# Side-chain substitutions in a minibinder against a Salibaculum response regulatory domain

An arginine on one of the target's helices brings a positive charge to a binding site otherwise rich in leucine, valine and methionine. The target is a response regulatory domain-containing protein from Salibaculum, possibly just one domain of it.

Target sequence: MTPDHTSRTETVDCDGMIVLVVVGMTALRQSYDGGLSGVQFTESAGLAGLLAEGVSPTLVLSPLAGPGFDAVTIAQTLQAAGYRGVYYATTRPLPDPDMVKREVARVAPDVIFDLLLPQDMARLMRSARG

Starting minibinder, 80 residues: QEPLEEMRKFYELAREVVKNSPKAKKLPPPEEIKTEEGALDAMEALLEIAIEAANGEESYAAEFLFLLLFAFYRRFRFRQ

The two are predicted to dock like this:
Amino acid sequence: MTPDHTSRTETVDCDGMIVLVVVGMTALRQSYDGGLSGVQFTESAGLAGLLAEGVSPTLVLSPLAGPGFDAVTIAQTLQAAGYRGVYYATTRPLPDPDMVKREVARVAPDVIFDLLLPQDMARLMRSARG
Amino acid sequence: QEPLEEMRKFYELAREVVKNSPKAKKLPPPEEIKTEEGALDAMEALLEIAIEAANGEESYAAEFLFLLLFAFYRRFRFRQ
């Protein structure tokens, strides 16, 4: 429902949230007050707390690895929090991407995981143009 | 129509991420983006900067930019 009634009847509230795990959160905090509609930023160490506070994302995004984390540790956090949605980790091409996927599946069987490569982004941008 | 302002916000953040790149000087200011096509053009230019950064020592900035571009796509092209 889109009509402006005094109470907004949105079909997507917190459930449409994308959580984006970032490296270097300090500069982001100085520039933005929490940023973008439908997107929430966190560092890896804050992810469990964010989920425990009731943030309910439908999509989680991260680098494949960063200071103190990798996709396996992020996936473990998501699994422990009961997350059953999609998690994409961005990376350069890997020699054995299936090994990464198997390891994530072993520790986080309920998380829908895949890798997100730069060529996937190029294809998406071309598709957006038609 | 309302999506354009939100597209500008994504673009503004992405420009901040790459502000030190020499190619960032060619990027239009957010207020010059007046159409969704213009926003897509600007985000495509950012993708090229991200690819260049990924080849250098700025891999975390490039990865953040790729993720921000993917979030942009999901947010504004959610219907394909």

All structures and outcomes here are computed rather than measured, so experiments could tell a different story.

At the start, binder helix 4 lays Phe64, Leu67 and Phe70 against the target's strands. Helix 1 reaches target Tyr32 and Leu36, while Asp41 and Glu44 on helix 3 pair with that arginine, Arg129. Each candidate is made from, and compared with, the best design so far, called the reference.

## E12A

What happens when Glu12 on binder helix 1 is trimmed to alanine? The candidate ranks about the same, and the reference stays. The glutamate only grazes target Tyr32 and the alanine has no lasting contact, so there seems little to lose here.

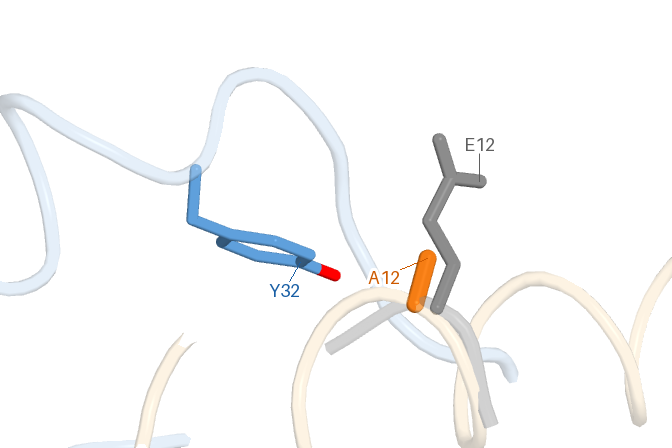
E12A beside target Tyr32, with the old side chain gray, the new one orange and the target blue. Here and below, any dashes link polar atoms that lie close in one sampled model; the discussion ignores those that don't recur across predictions.

## R75E

How does reversing the charge of Arg75 on binder helix 4 play out? It is predicted to weaken binding and is dropped. The arginine hydrogen-bonds to target Ser37, including its backbone. Glutamate cannot donate such bonds, a possible cause, though the candidate cannot be placed reliably on the target.

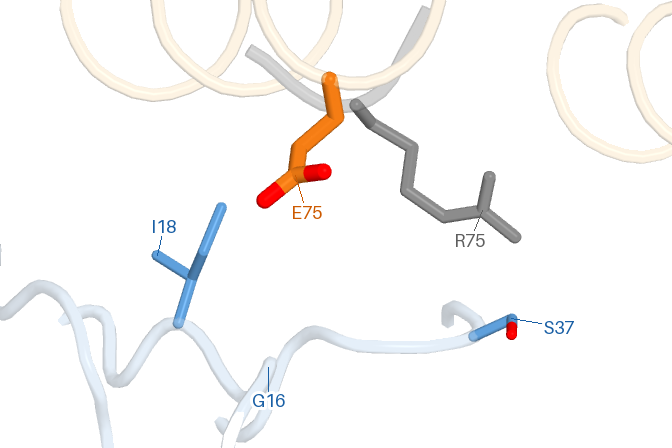
R75E laid onto the earlier design's pose, near target Gly16, Ile18 and Ser37.

## F64L

What follows when leucine replaces Phe64 on binder helix 4? The ranking is essentially unchanged, so phenylalanine remains. The ring touches target Leu20, Val22 and Phe41, whereas leucine keeps only Val22 and the binder shifts. The contacts do not explain why these losses are tolerated.

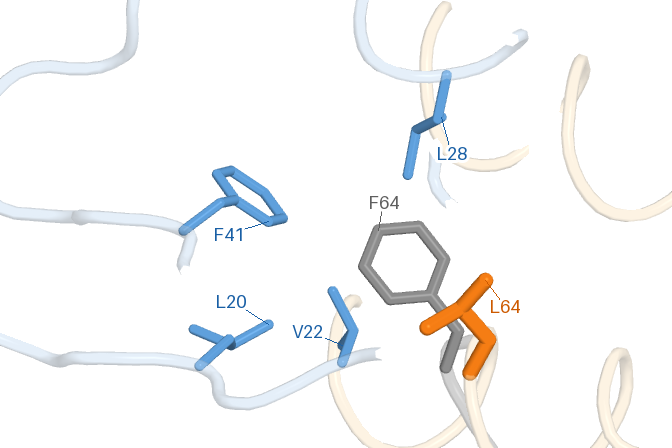
F64L among target Leu20, Val22, Leu28 and Phe41.

## F10Y

What does adding a hydroxyl to Phe10 on binder helix 1 do? This candidate is expected to be a stronger binder and becomes the reference. Tyrosine preserves the ring's packing against target Leu36 and Val39 and adds a hydrogen bond to the backbone of target Ser37. Loops often leave backbone groups available, which probably suits the hydroxyl. Elsewhere, binder Glu48 gains a salt bridge to target Arg126.

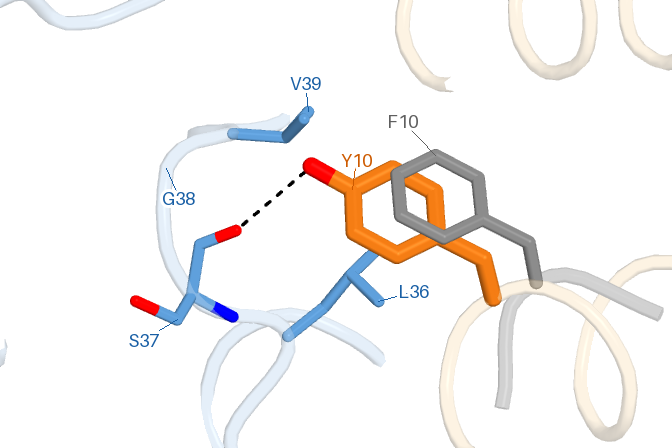
F10Y with target Leu36, Ser37, Gly38 and Val39.

## A71F

How does the design fare with phenylalanine for Ala71 on binder helix 4? It ranks far worse and is discarded. Alanine's methyl group rests against target Ile18, and there may be no room for a ring. With no trustworthy pose for the candidate, crowding remains an inference.

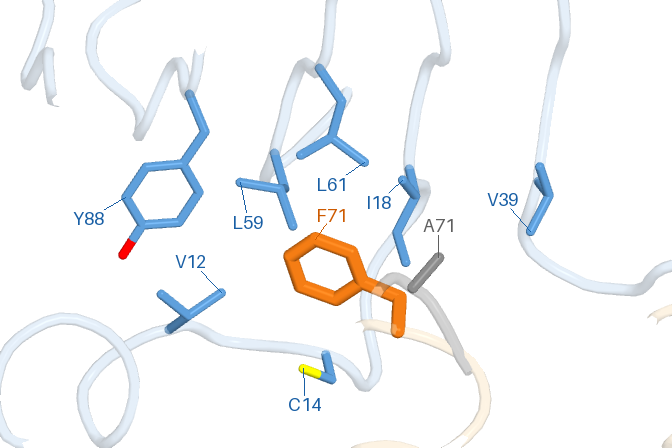
A71F amid target residues including Ile18, Val39, Leu59 and Tyr88.

## L40V/L47V

What if Leu40 and Leu47 on binder helix 3 both become valine? The pair is predicted to weaken binding and is not kept. Position 40 loses a marginal contact with target Arg129, while position 47 keeps target Ala122 but loses Met125. Valine's shorter reach or lower preference for helices could be responsible, and neither substitution can be singled out.

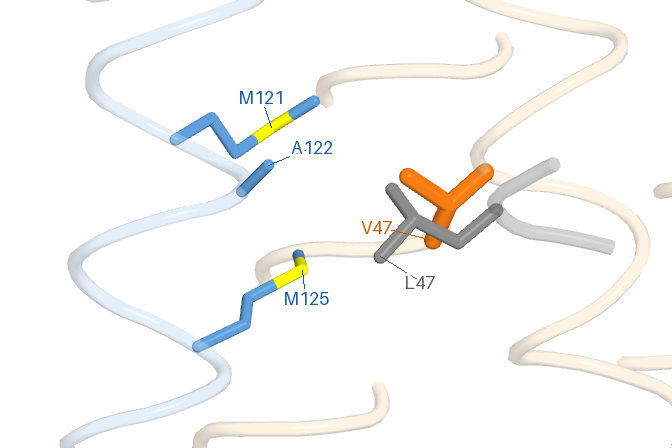
L47V facing target Met121, Ala122 and Met125.

## E63D/L67R

What comes of changing Glu63 to aspartate and Leu67 to arginine on binder helix 4? The candidate is expected to be a much weaker binder, so the reference holds. The shorter Asp63 scarcely reaches target Thr90, against which the glutamate packs. Arg67 hydrogen-bonds to target Thr90 and the Met17 backbone but gives up leucine's contact with Leu20. The pose moves, pulling binder Tyr60 off its target contacts. Placing a charge among hydrophobic strand residues is probably costly, although Asp63 may contribute.

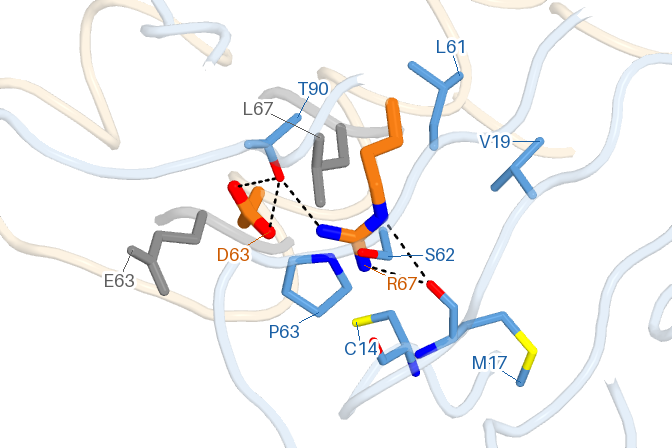
E63D/L67R near target Met17, Leu61, Ser62, Pro63 and Thr90.

## P3E

What is the effect of glutamate in place of Pro3 on binder helix 1? The candidate ranks worse, and proline stays. Neither residue contacts the target steadily, and the interface actually gains contacts elsewhere, so they do not explain the result. Proline may help define the start of the helix.

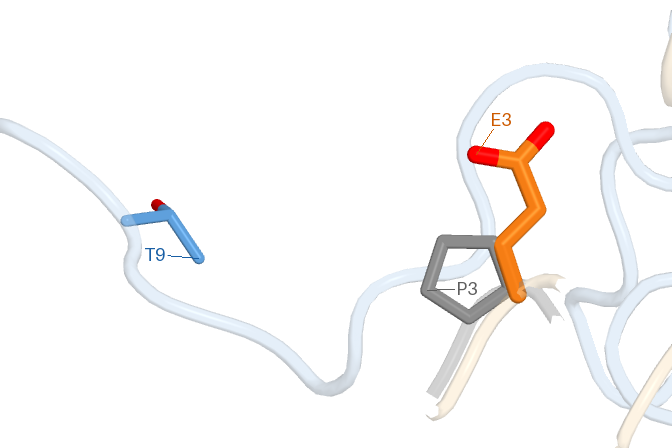
P3E with target Thr9.

## E16N/Y73F

How do asparagine for Glu16 on binder helix 1 and phenylalanine for Tyr73 on helix 4 fare together? They are predicted to strengthen binding, and both enter the reference. Asn16 hydrogen-bonds to the backbone of target Ser31, where glutamate has no stable partner. Phe73 keeps tyrosine's contact with target Met125 and adds Leu124, a nonpolar patch that plausibly suits a ring without a hydroxyl. Either substitution, or both, could account for the gain.

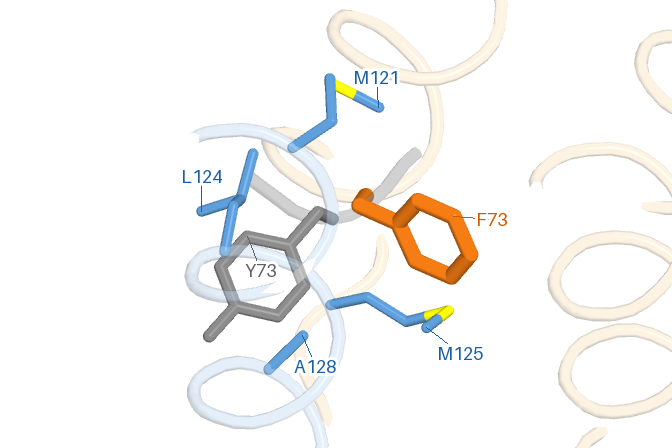
Y73F beside target Met121, Leu124, Met125 and Ala128.

## L67I

What happens when Leu67 on binder helix 4 becomes its isomer, isoleucine? The candidate ranks far worse and is set aside. Both side chains touch target Leu20, Leu61 and Ser62, but isoleucine trades Thr90 for Pro63. Binder Tyr10 also loses target Val39, and binder Phe64 loses target Leu20. Branching closer to the backbone may disturb how the surrounding side chains settle.

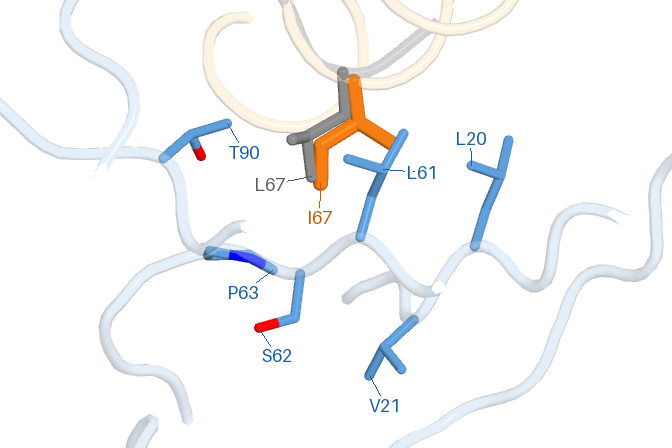
L67I against target Leu20, Leu61, Ser62, Pro63 and Thr90.

## Y10D/L47I

What results from aspartate for Tyr10 on binder helix 1 with isoleucine for Leu47 on helix 3? The combination is predicted to weaken binding greatly and is rejected. In the reference, Tyr10 engages target Leu36, Ser37 and Val39, and Leu47 lies against target Met121 and Met125. The candidate has no dependable pose. A short, charged aspartate seems a poor replacement for the ring, but its effect cannot be separated from isoleucine's.

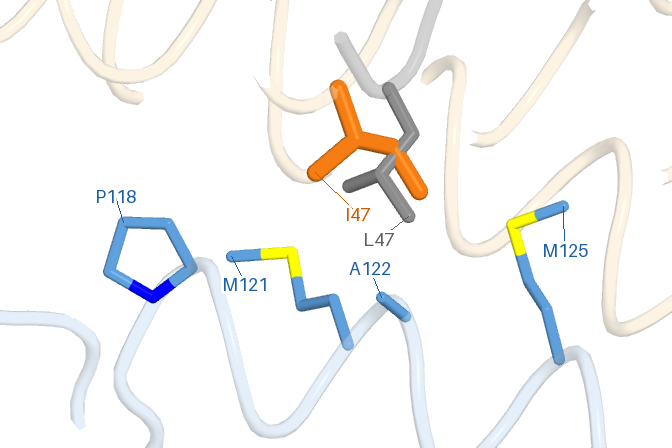
L47I with target Pro118, Met121, Ala122 and Met125.

## L69I

How does isoleucine compare with Leu69 on binder helix 4? The two rank about level, leaving the reference in place. Each only brushes target Met121, so branching probably matters little at this peripheral position.

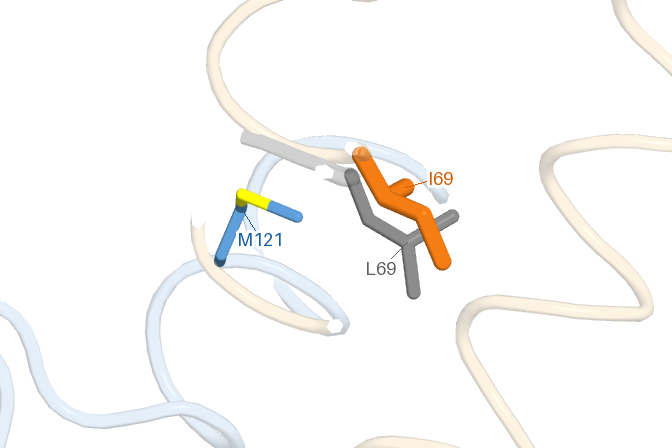
L69I next to target Met121.

## R77L

What does leucine do in place of Arg77 on binder helix 4? The candidate ranks better and takes over as the reference. Arginine hydrogen-bonds to target Ser127 and touches Ala128. Leucine forgoes that bond but nestles against target Met125, Ala128 and Arg129, while neighboring binder Phe78 gains target Leu124, Met125 and Ala128. Broader nonpolar packing is the likely benefit, perhaps helped by removing a positive charge near target Arg129.

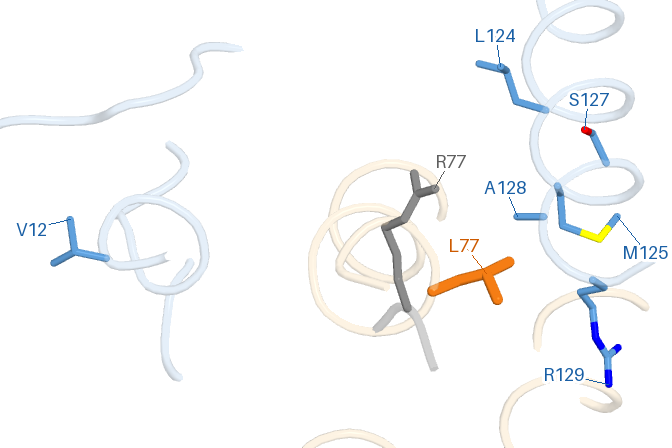
R77L alongside target Leu124, Met125, Ser127, Ala128 and Arg129.

## E2S

What if Glu2, in the binder's opening loop, becomes serine? Predicted binding is about the same, and the substitution is not carried forward. Neither residue holds a target contact, and small packing changes along binder helix 4 bring no clear advantage.

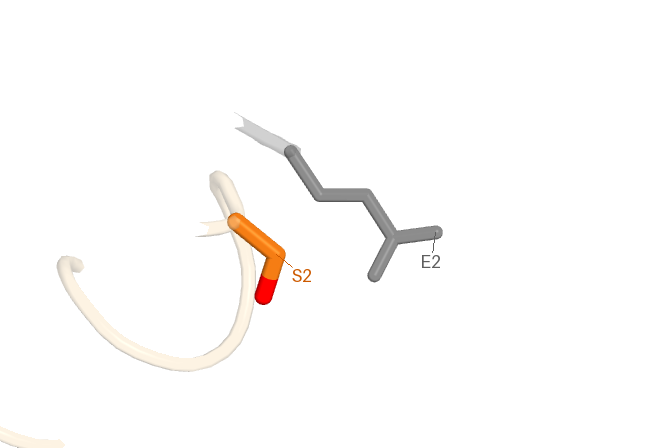
E2S, with no target residue close enough to be drawn.

## L40E

How does glutamate fare in place of Leu40 on binder helix 3? The candidate is expected to be a weaker binder, so leucine is retained. A glancing contact with target Arg129 becomes a salt bridge, but binder Glu37 loses its own bridge to that arginine. Binder Leu47 and Leu77 also lose target Met121 and Met125, respectively. The new acid may merely compete for a partner that is already well served.

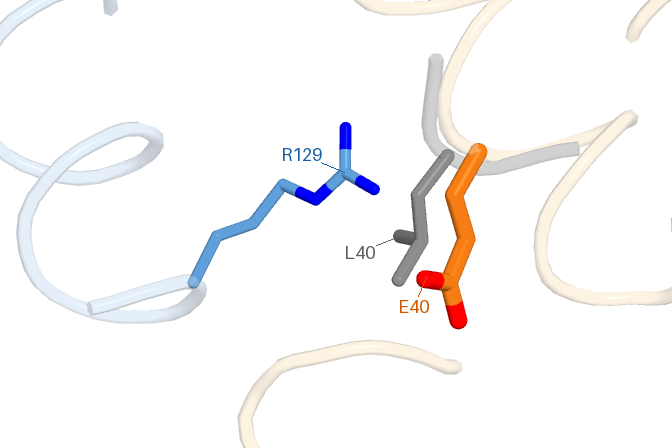
L40E beside target Arg129.

## L13I/L67I

What follows when Leu13 on binder helix 1 and Leu67 on helix 4 both become isoleucine? The candidate ranks far worse, and neither substitution is adopted. Ile13 keeps target Tyr32 but exchanges Leu28 and Phe41 for Leu36, while Ile67 again swaps target Thr90 for Pro63. Binder Tyr10 loses its hydrogen bond to target Ser37. Since L67I alone causes a large drop, the cost of L13I is uncertain.

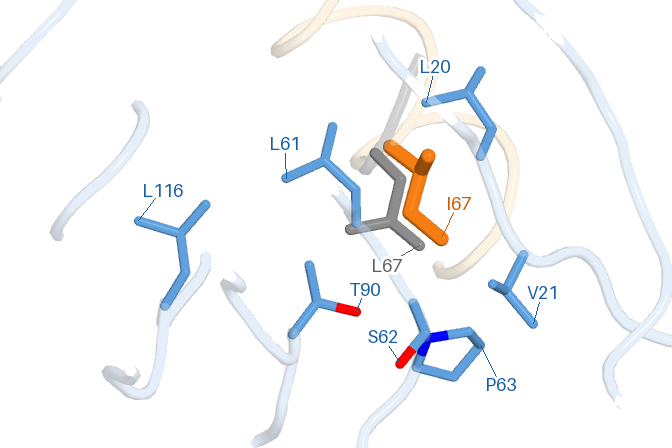
L67I among target residues including Leu20, Pro63, Thr90 and Leu116.

## N16T/R74L

What do threonine for Asn16 on binder helix 1 and leucine for Arg74 on helix 4 bring? Together they are predicted to weaken binding, and the reference stands. Thr16 loses asparagine's contact with target Ser31. Leu74 keeps target Leu59 and adds Tyr88 and Met121, but binder Phe64, Phe66 and Phe70 lose target Leu20, Met121 and Leu59, respectively. The added packing may come at its neighbors' expense, though either substitution could cause the decline.

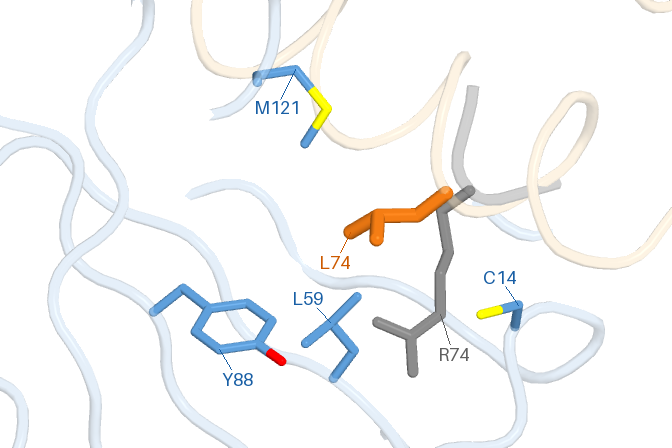
R74L with target Cys14, Leu59, Tyr88 and Met121.

## F10Y/E16N/Y73F/R77L

The best design overall carries these four substitutions. It ranks far better than the start, and its interface is predicted with confidence.

Final sequence: QEPLEEMRKYYELARNVVKNSPKAKKLPPPEEIKTEEGALDAMEALLEIAIEAANGEESYAAEFLFLLLFAFFRRFLFRQ

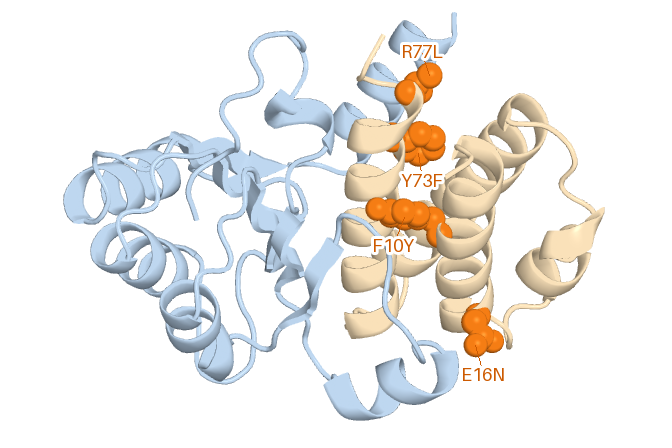
The final complex, with the target pale blue, the binder pale orange and the side chains of F10Y/E16N/Y73F/R77L as orange spheres.

## What this target wants from a binder

The predictions favor a hydrophobic face on binder helix 4 against the target's strands, with leucine at 67 and a small residue at 71. Phe70 packs broadly but is untested, and position 64 accepts phenylalanine or leucine. Against the target helix bearing Met125, they favor nonpolar binder residues: leucine at 77, accompanied by Leu47, Phe73 and Phe78.

On binder helix 1, tyrosine at 10 combines packing with a hydrogen bond to the target backbone, and Leu13 covers target Leu28, Tyr32 and Phe41. Binder Asn16 and Phe73 are supported only as a pair. The main polar links run from binder Arg75 to target Ser37, and from binder Glu37, Asp41 and Glu44 to target Arg129.

In the binder, the predictions argue against isoleucine at 67, a bulky ring at 71, and glutamate at 3, 40 or 75. Paired substitutions also cast doubt on charge at 10 or 67 and on valine or isoleucine at 47. A new contact appears most useful when it leaves the main existing packing intact.